Ranked variants of an antibody Fv against the sulfite reductase flavoprotein

The target was the sulfite reductase [NADPH] flavoprotein alpha-component from Gammaproteobacteria.

Target sequence: MSTITLISGSTMGSAEYVAEHMAEILEDAGFSTEILHGPSLDKLPQEGIWLVVTSTHGAGELPENIQPLAEEISEQKPDLSKVTYGAVGLGSSEYDTFCGAIRSLDQLLMENGAKRLGDRLEIDIQQHEIPEDPAEEWVKTWSISL

Starting Fv, numbered sequentially along each chain: VH: QVQLQESGPGLVKPSETLSLTCTVSGFSVKKRAWHWVRQAPGKGLEWLGVIRLSRTTYYNTPFTSRLTISVDTSKNQFSLKLSSVTAADTAVYYCARARIKAFDHWGQGTLVTVSS VL: EIVLTQSPDFQSVTPKEKVTITCRASQSVGAILHWYQQKPDQSPKLLIKHANRLESGIPSRFSGSGSGTDFTLTINSLEAEDAATYYCQQENERPSTFGQGTKLEIK

The predicted pose of the binder on its target:
């Protein structure tokens, strides 16, 4: 049975709440989900469907709870050619590095063979006090392509 | 149809441990965060704490030394233990699920009386 | 900790009147402010989420407004079944906190 693995990174839990909401929408649509917050690489299936959600910390950096995963992927160079993924970022348009965390993770996944399904979603917290709203609209459309 | 139901003893002696279980139906307990809220007779609502998917717990300040929230995935349940109870802990206890930070599902509540 | 102060504590009201209940936060909670109705011997029931969003299945006579520190719950034409205690709740930061409650009685 195919399971969508949701992967979240955030310092204060904002991406965790967004991932939880998207998982609920996906399950209502008939998918099975598994939610992992800040996982190490060895906890991830190296095939199937991933949905990656991260906020942006500091000057466009990954949050501390998901930065180690990115470092492991960069160092170990796993073969992710059997992974299809969606990408969602939370950021603020106040900064030049808007959603830099998800952009760098998106690039890293593609460099290791993963295929992004659909467009990357970048949520501007300056425009969305409830980021779950644009995430809900996006994931409904994204799930149709699965 | 997500449903939550509290269970446990209705009477607990002072200084003992209050122990409650919330049984979750129609949804996996391991896939969300779960809250406990209580209400003393004739009083308002008081948030007690939450257990997150990571199993990290956060407790309201007055309860940090006495409260434990845990999950049993095999039974699809989560639990509350409150040690060293006094009459002030007499309340209706609710379990709840949050959706987008609002508590959209509540159990029916269970009254726990702390009395000799 | 964010303190929520409701006003009034108690109000005796006549059916079909417009009722307004306020909630003031000690610091900004953005839009992460929710309203619950609790009838005697029942668990709380979510009415309004995120300041102004009506929960599914709740009558349209209920509405919410506000952002930041000042919020309002409005019952536009009170019905007898609306006799209850109303609570605001914030989840913008932990610990989650509730207002002290506003009890409405029907005259």
């Amino acid at each position: 049975m195919s399971t969508i693995t949701l992967i979240s990174g955030s310092t204060m839990g904002s991406a965790e709440y967004v991932a939880e909401h998207m998982a609920e929408i996906l399950e209502d649509a008939g998918f099975s989900t598994e939610i992992l917050h800040g996982p190490s690489l060895d906890k991830l299936p190296q095939e199937g469907i991933w949905l990656v959600v991260t906020s942006t910390h500091g000057a466009g950096e990954l949050p501390e709870n998901i930065q180690p995963l990115a470092e492991e992927i960069s160092e170990q160079k796993p073969d992710l050619s059997k992974v299809t993924y969606g990408a969602v970022g939370l950021g603020s348009s106040e900064y030049d590095t808007f959603c830099g965390a998800i952009r760098s993770l998106d690039q890293l996944l593609m460099e290791n063979g993963a295929k992004r399904l659909g467009d990357r979603l970048e949520i501007d917290i300056q425009q969305h006090e409830i980021p779950e709203d644009p995430a809900e609209e996006w994931v409904k459309t994204w799930s149709i392509s699965l | 149809q997500v449903q939550l139901q509290e269970s446990g003893p209705g009477l607990v002696k002072p200084s003992e441990t209050l122990s409650l279980t919330c049984t979750v139906s129609g949804f996996s307990v391991k896939k969300r965060a779960w809250h406990w809220v209580r209400q003393a007779p004739g009083k308002g609502l008081e948030w007690l704490g939450v257990i997150r998917l990571s199993r990290t717990t956060y407790y309201n300040t007055p309860f940090t030394s006495r409260l434990t929230i845990s999950v049993d995935t095999s039974k699809n349940q989560f639990s509350l233990k409150l040690s060293s109870v006094t009459a002030a802990d007499t309340a209706v206890y609710y379990c709840a699920r949050a959706r987008i930070k609002a508590f959209d599902h509540w159990g029916q509540g269970t009254l726990v009386t702390v009395s000799s | 900790e964010i303190v929520l102060t409701q006003s009034p504590d108690f109000q005796s009201v006549t059916p079909k009147e417009k009722v307004t209940i306020t909630c003031r936060a000690s610091q900004s909670v953005g839009a992460i402010l929710h309203w619950y109705q609790q009838k005697p011997d029942q668990s709380p029931k979510l009415l309004i989420k995120h300041a102004n969003r009506l929960e599914s299945g709740i009558p349209s006579r209920f509405s919410g407004s506000g952002s930041g520190t000042d919020f309002t719950l409005t019952i536009n034409s009170l019905e007898a079944e609306d006799a209850a205690t109303y609570y605001c709740q914030q989840e913008n930061e932990r610990p989650s906190t509730f207002g002290q409650g506003t009890k409405l009685e029907i005259k």

All structures and effects described here were predicted by computation, and none was measured in the laboratory.

The first mutant carried heavy-chain Lys101Arg, in CDR-H3, where the lysine had rested against Tyr17 on a target helix. It was predicted to bind far better than the start and became the working design. The arginine kept the tyrosine contact and added a salt bridge to target Glu132, probably because its long, flat-tipped side chain could serve an aromatic ring and a carboxylate at once. The pose also shifted. Heavy-chain Tyr58 gained a hydrogen bond to target Glu16, and light-chain Ala31 and Ser67 reached target Glu129, while heavy-chain Lys31, Arg32 and Arg52 gave up hydrogen bonds.

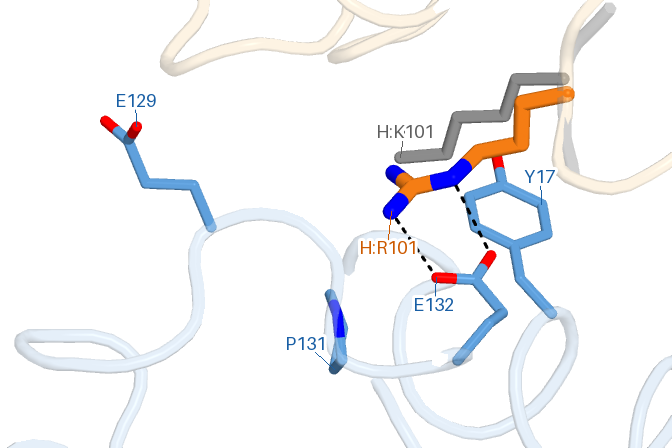
Heavy-chain Lys101Arg with target Tyr17 and Glu132, showing the old side chain in gray, the new one in orange and target residues in blue. Dashes in these pictures mark polar contacts in a single prediction; some don't hold up in repeat predictions, and the text doesn't count them.

Heavy-chain Leu53Arg + Arg99Ser replaced a CDR-H2 leucine that touched target Glu20 and Ile35, and a CDR-H3 arginine that formed a salt bridge with target Glu24. The pair was predicted to be tolerated, without gain, and was not kept. Arg53 stayed against target Ile35, paired with Glu27 and hydrogen-bonded to Thr33. Ser99 had no lasting contact, and heavy-chain Arg32 lost its packing against target Glu24. Gains and losses may have cancelled, or both may have been small.

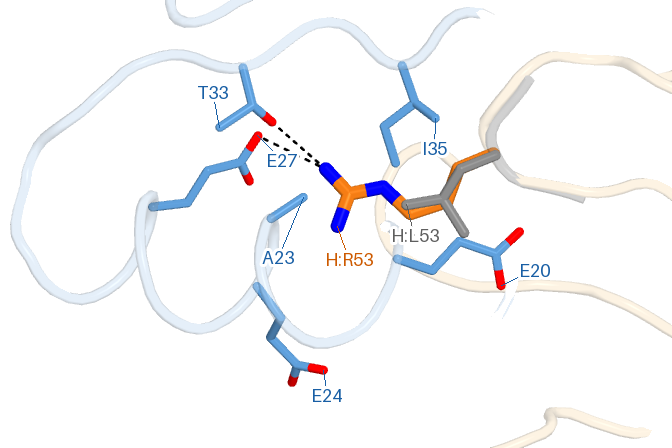
Heavy-chain Leu53Arg with target Glu20, Glu27, Thr33 and Ile35.

In CDR-L2, light-chain His50Phe changed a ring that lay against Ile130 in a target loop. Predicted binding was about the same, and the working design stood. Phenylalanine made the same contact, although light-chain Ile32 lost its own with that target residue. Either ring apparently sufficed to cover the hydrophobic side chain.

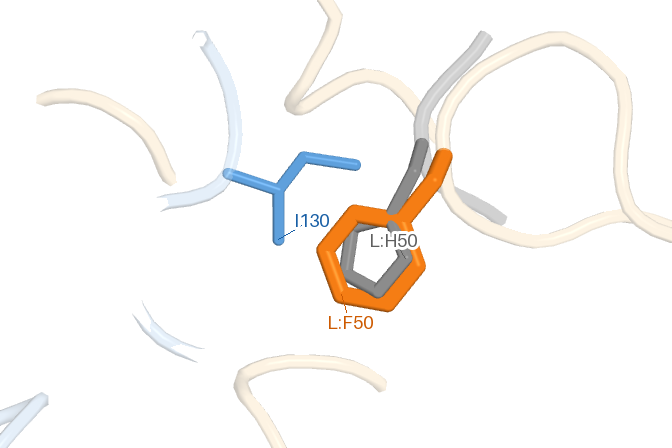
Light-chain His50Phe beside target Ile130.

Light-chain His50Phe + Arg94Lys combined that edit with one in CDR-L3, where the arginine hydrogen-bonded to target Tyr17. This mutant was predicted to bind worse and was set aside. Lys94 retained the hydrogen bond, and the contacts around target Ile130 changed as they had with His50Phe alone. Since that edit had been neutral, the cost probably came from Arg94Lys or from the combination, but the contacts did not explain it.

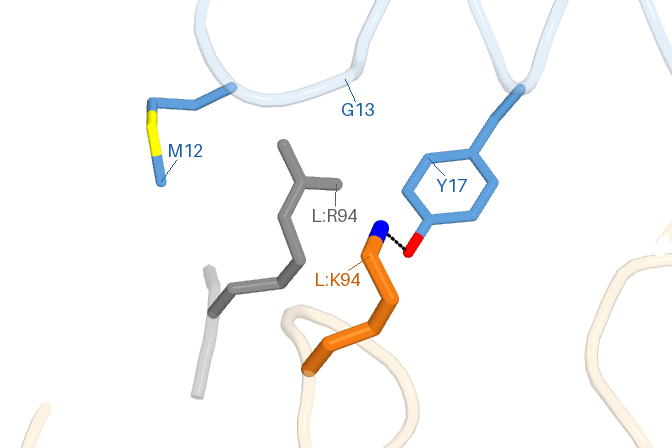
Light-chain Arg94Lys with target Met12, Gly13 and Tyr17.

The next mutant was heavy-chain Arg101Gln + light-chain Ala31Arg. The arginine had linked target Tyr17 and Glu132, and the CDR-L1 alanine had sat against target Glu129 and Ile130. The combination was computed to be strongly unfavorable. Gln101 still met the tyrosine but offered target Glu132 only a neutral hydrogen bond, while Arg31 formed a salt bridge with target Glu129 and left Ile130. Loss of the charge at heavy-chain 101 was a plausible cause, though the edits were not tested separately.

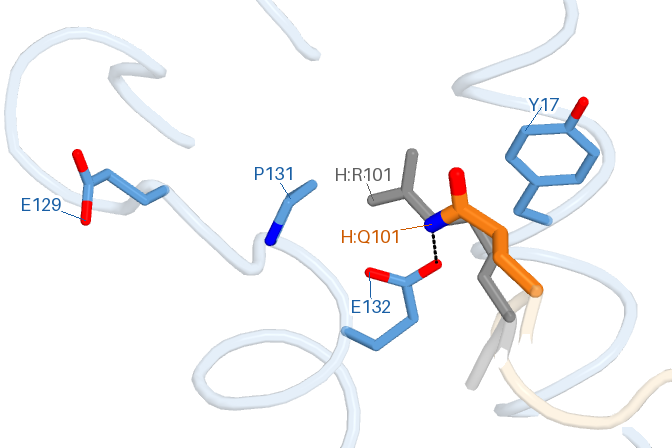
Heavy-chain Arg101Gln with target Tyr17, Glu129 and Glu132.

Heavy-chain Arg32Ile + Arg101Phe put hydrophobic residues in place of the CDR-H1 arginine paired with target Glu24 and the CDR-H3 arginine paired with target Glu132. Much weaker binding was predicted. The Fv adopted a different pose, with Ile32 against target Asp28 and Gly30, and Phe101 among target Ile25, Ala29, Lys140 and Ile144. This suggested that one or both arginines had helped to orient the antibody on the acidic surface.

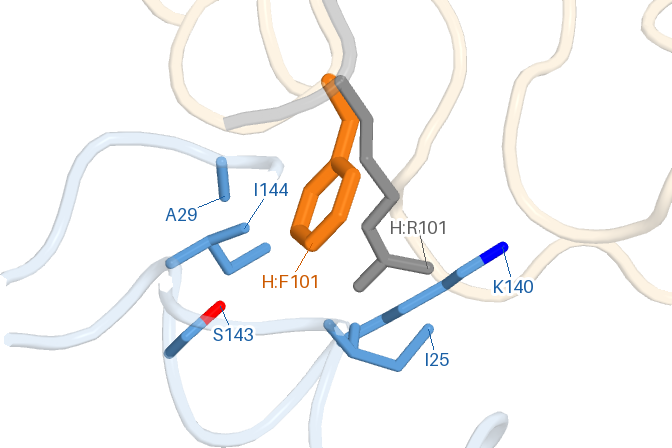
Heavy-chain Arg101Phe with target Ile25, Ala29, Lys140 and Ile144, with the earlier binder overlaid on the mutant's pose.

Heavy-chain Leu53Ile exchanged the leucine beside target Glu20 and Ile35 for its isomer. The edit was computed to be neutral and was not carried forward. Isoleucine touched the same residues, so the position of the side-chain branch seemed to matter little here.

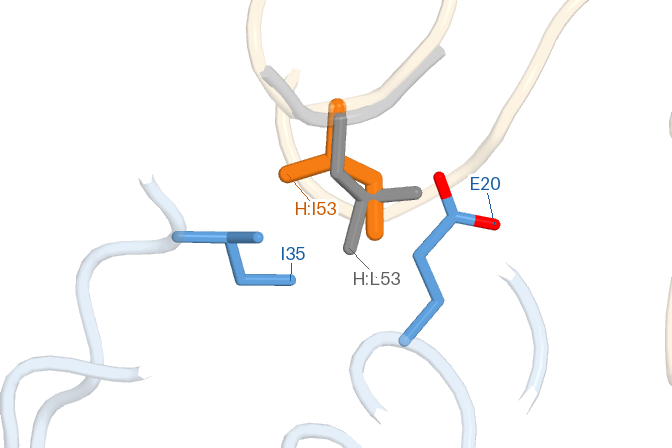
Heavy-chain Leu53Ile with target Glu20 and Ile35.

With heavy-chain Arg99Glu, the residue salt-bridged to target Glu24 had its charge reversed. The mutant was predicted to bind about as well as the working design, which was retained. Glu99 made no persistent contact, heavy-chain Arg32 gained a backbone hydrogen bond with target Glu24, and light-chain Ile32 slipped off target Ile130. The Arg99 salt bridge thus appeared dispensable, perhaps because Arg32 already engaged the same glutamate.

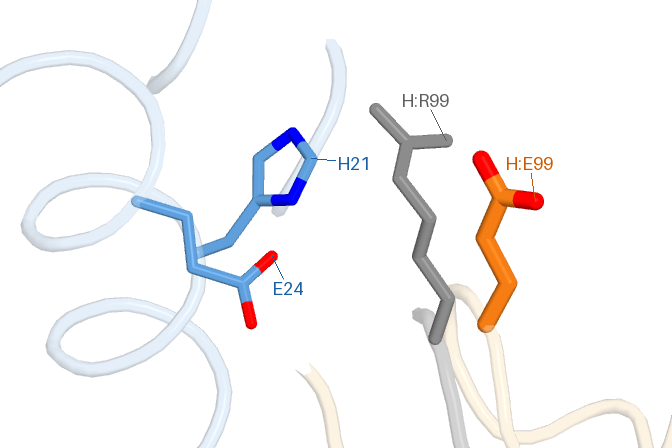
Heavy-chain Arg99Glu with target His21 and Glu24.

Light-chain Ala31Val + Arg94Asp altered the alanine next to target Glu129 and Ile130 and the arginine bonded to target Tyr17. Together the edits were predicted to be tolerated but no better, and neither was kept. Valine preserved the alanine's contacts, whereas aspartate only grazed the tyrosine. Light-chain Ile32 lost its contact with target Ile130, and light-chain Ser67 its hydrogen bond to target Glu129. Unless the valine compensated, a positive charge at light-chain 94 was not essential, which left the earlier lysine result unexplained.

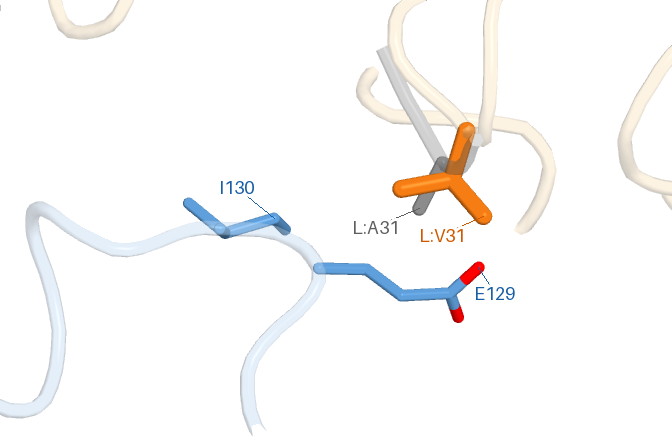
Light-chain Ala31Val with target Glu129 and Ile130.

Light-chain Ile32Met placed a longer, more flexible side chain at a CDR-L1 position that leaned on target Ile130. The computed effect was negligible, and the isoleucine stayed. Methionine reproduced the hydrophobic contact without adding a partner, which probably accounted for the tie.

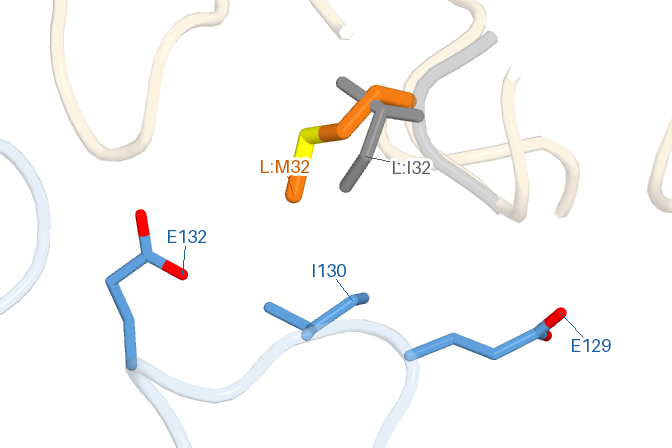
Light-chain Ile32Met with target Glu129, Ile130 and Glu132.

In CDR-L3, light-chain Glu93Leu replaced a glutamate that only brushed target Met12. This mutant was predicted to bind neither better nor worse and was not adopted. Leucine settled against the methionine, a chemically sensible pairing that may have been too peripheral to count.

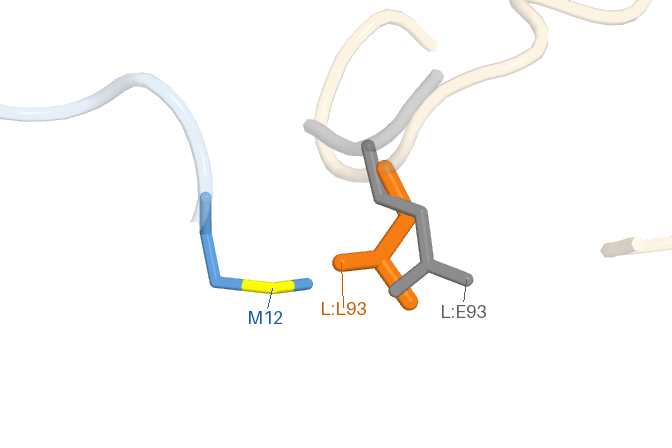
Light-chain Glu93Leu beside target Met12.

Heavy-chain Leu53His + Arg101Trp introduced rings where leucine had met target Glu20 and Ile35 and arginine had met target Tyr17 and Glu132. The pair was predicted to be severely damaging. No reliable pose emerged, so new contacts could not be assigned. A bulky, uncharged tryptophan could not have kept the salt bridge to target Glu132, but the histidine may also have contributed.

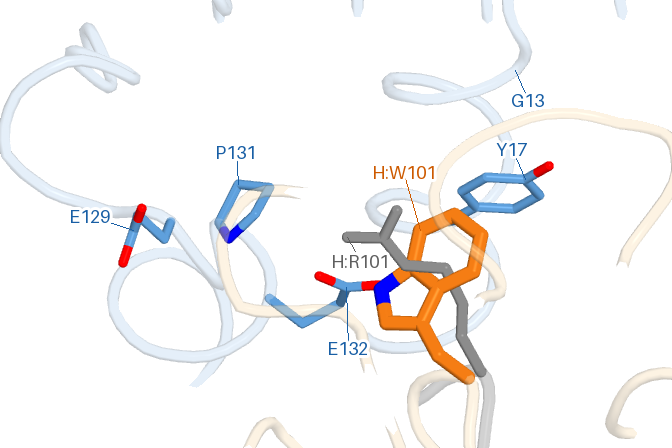
Heavy-chain Arg101Trp with target Tyr17, Glu129 and Glu132, with the mutant overlaid on the working design's pose.

Heavy-chain Lys30Thr + light-chain Ile32Tyr changed a CDR-H1 lysine that had no regular partner and the isoleucine adjoining target Ile130. The mutant was predicted to bind more tightly, and both edits entered the working design. Tyr32 lay across target Ile130 and Glu132 and hydrogen-bonded to the latter, while Thr30 remained without a stable contact. Elsewhere, heavy-chain Arg32 gained a salt bridge to target Asp28, heavy-chain Leu53 moved from target Glu20 to Ala23 and Glu24, and heavy-chain Arg99 released that last glutamate. The tyrosine, offering both a ring and a hydroxyl, was the likelier contributor, although no mutant isolated it.

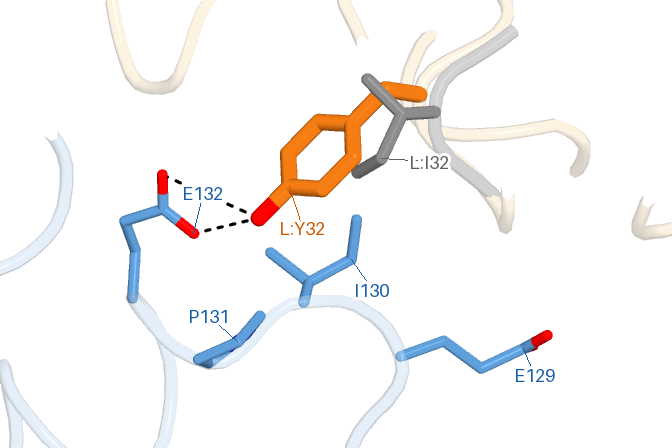
Light-chain Ile32Tyr with target Ile130, Pro131 and Glu132.

Heavy-chain Ile100Leu reshaped the CDR-H3 side chain that contacted target His21 and Glu132. No appreciable change in binding was predicted, and the edit was left out. Leucine held those contacts and also reached target Ile130, but rearranging a side chain of the same size apparently added little.

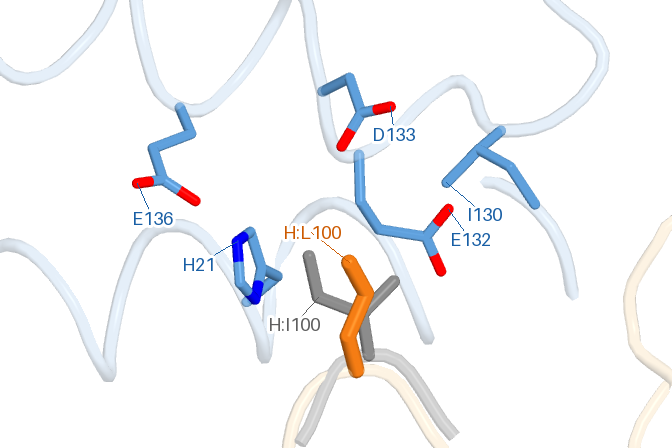
Heavy-chain Ile100Leu with target His21, Ile130 and Glu132.

Heavy-chain Arg99Ser + Ile100Phe edited that same isoleucine together with the neighboring arginine, which by then paired with target Glu136. The combination was computed to be favorable and became the working design. Phe100 contacted target His21, Ile130 and Glu132 and made a backbone hydrogen bond with target Glu24, which Ser99 only skimmed. The broad ring may have filled the site better than an aliphatic side chain. Removing Arg99 had brought no gain earlier, which pointed toward the phenylalanine, but the small serine could have helped the loop to settle.

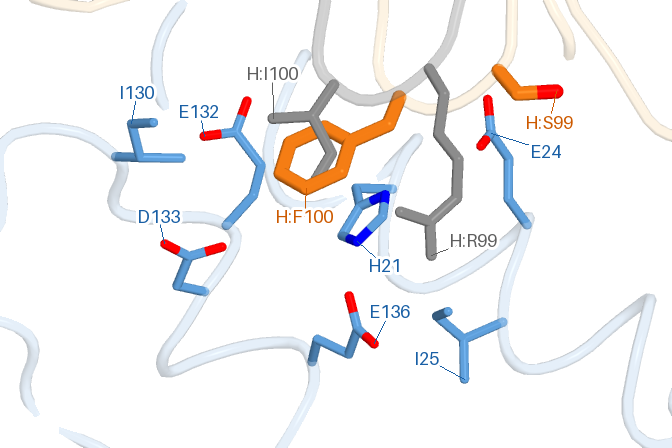
Heavy-chain Arg99Ser + Ile100Phe with target His21, Glu24, Ile130, Glu132 and Glu136.

Heavy-chain Arg101Ala + light-chain Arg94Ser shortened the arginines flanking target Tyr17, which at this stage formed salt bridges with target Glu132 and Glu16, respectively. The mutant was predicted to bind more weakly, so both arginines stayed. Ala101 scarcely reached the tyrosine, and Ser94 had only a glancing contact with target Met12. The short side chains probably could not span the gap to the acidic partners, although the share of each edit was unresolved.

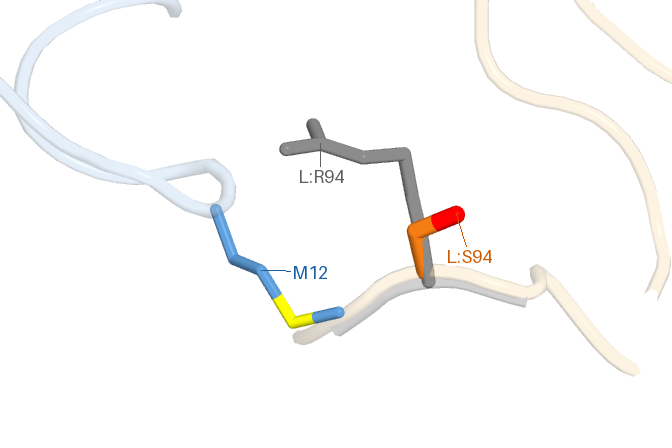
Light-chain Arg94Ser beside target Met12, with the earlier binder overlaid on the mutant's pose.

Heavy-chain Lys31Asn removed the charge from a CDR-H1 residue lying against target Glu27. It was predicted to be tolerated without benefit, and the working design was unchanged. Asparagine kept the contact, and the lysine had formed no salt bridge in this pose, which may explain why its charge was expendable. Heavy-chain Arg52 lost its packing with target Tyr17, and heavy-chain Tyr58 and light-chain Arg94 lost their bonds to target Glu16, at no evident cost.

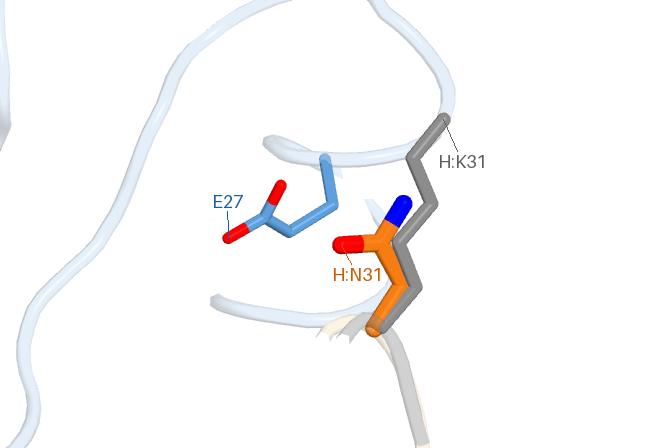
Heavy-chain Lys31Asn beside target Glu27.

The best design of the series carried heavy-chain Lys30Thr + Arg99Ser + Ile100Phe + Lys101Arg and light-chain Ile32Tyr. It was predicted to bind far better than the start, and its interface was modelled with confidence.

Final design: VH: QVQLQESGPGLVKPSETLSLTCTVSGFSVTKRAWHWVRQAPGKGLEWLGVIRLSRTTYYNTPFTSRLTISVDTSKNQFSLKLSSVTAADTAVYYCARASFRAFDHWGQGTLVTVSS VL: EIVLTQSPDFQSVTPKEKVTITCRASQSVGAYLHWYQQKPDQSPKLLIKHANRLESGIPSRFSGSGSGTDFTLTINSLEAEDAATYYCQQENERPSTFGQGTKLEIK

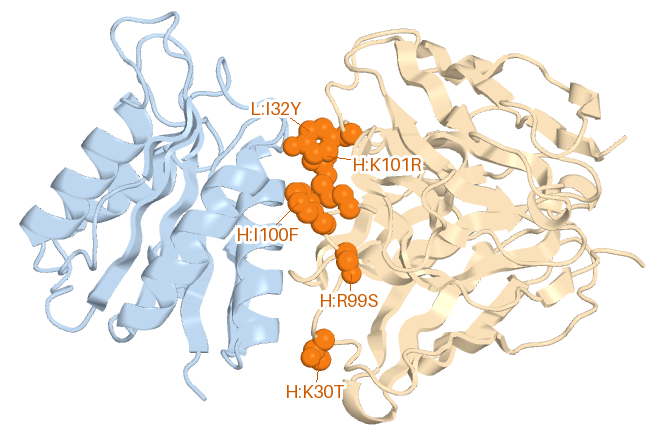
The whole final complex, with the target in pale blue, the binder in pale orange and the side chains that differ from the start as orange spheres.

Overall, the predictions favored a binder that met this acidic surface with well-placed arginines and covered the region around target Ile130 with aromatic rings. The clearest preference was for arginine at heavy-chain 101, spanning target Tyr17 and Glu132. Phenylalanine at heavy-chain 100 and tyrosine at light-chain 32, each introduced alongside another edit, converged on target Ile130 and Glu132. Around this center, heavy-chain Arg32 paired with target Glu24 and Asp28, heavy-chain Arg52 with target Glu20, light-chain Arg53 with target Asp133, and light-chain Arg94 with target Glu16. Heavy-chain 53 accepted leucine or isoleucine against target Ile35, and light-chain 50 accepted histidine or phenylalanine.

Positive charge was not needed everywhere, since heavy-chain 31 and 99 gave it up without predicted loss, and aliphatic substitutions alone gained nothing. The predictions argued chiefly against replacing heavy-chain Arg101: lysine was much poorer there, and every double mutant that removed the arginine fared worse. They also gave some reason to avoid lysine at light-chain 94, despite its matching charge.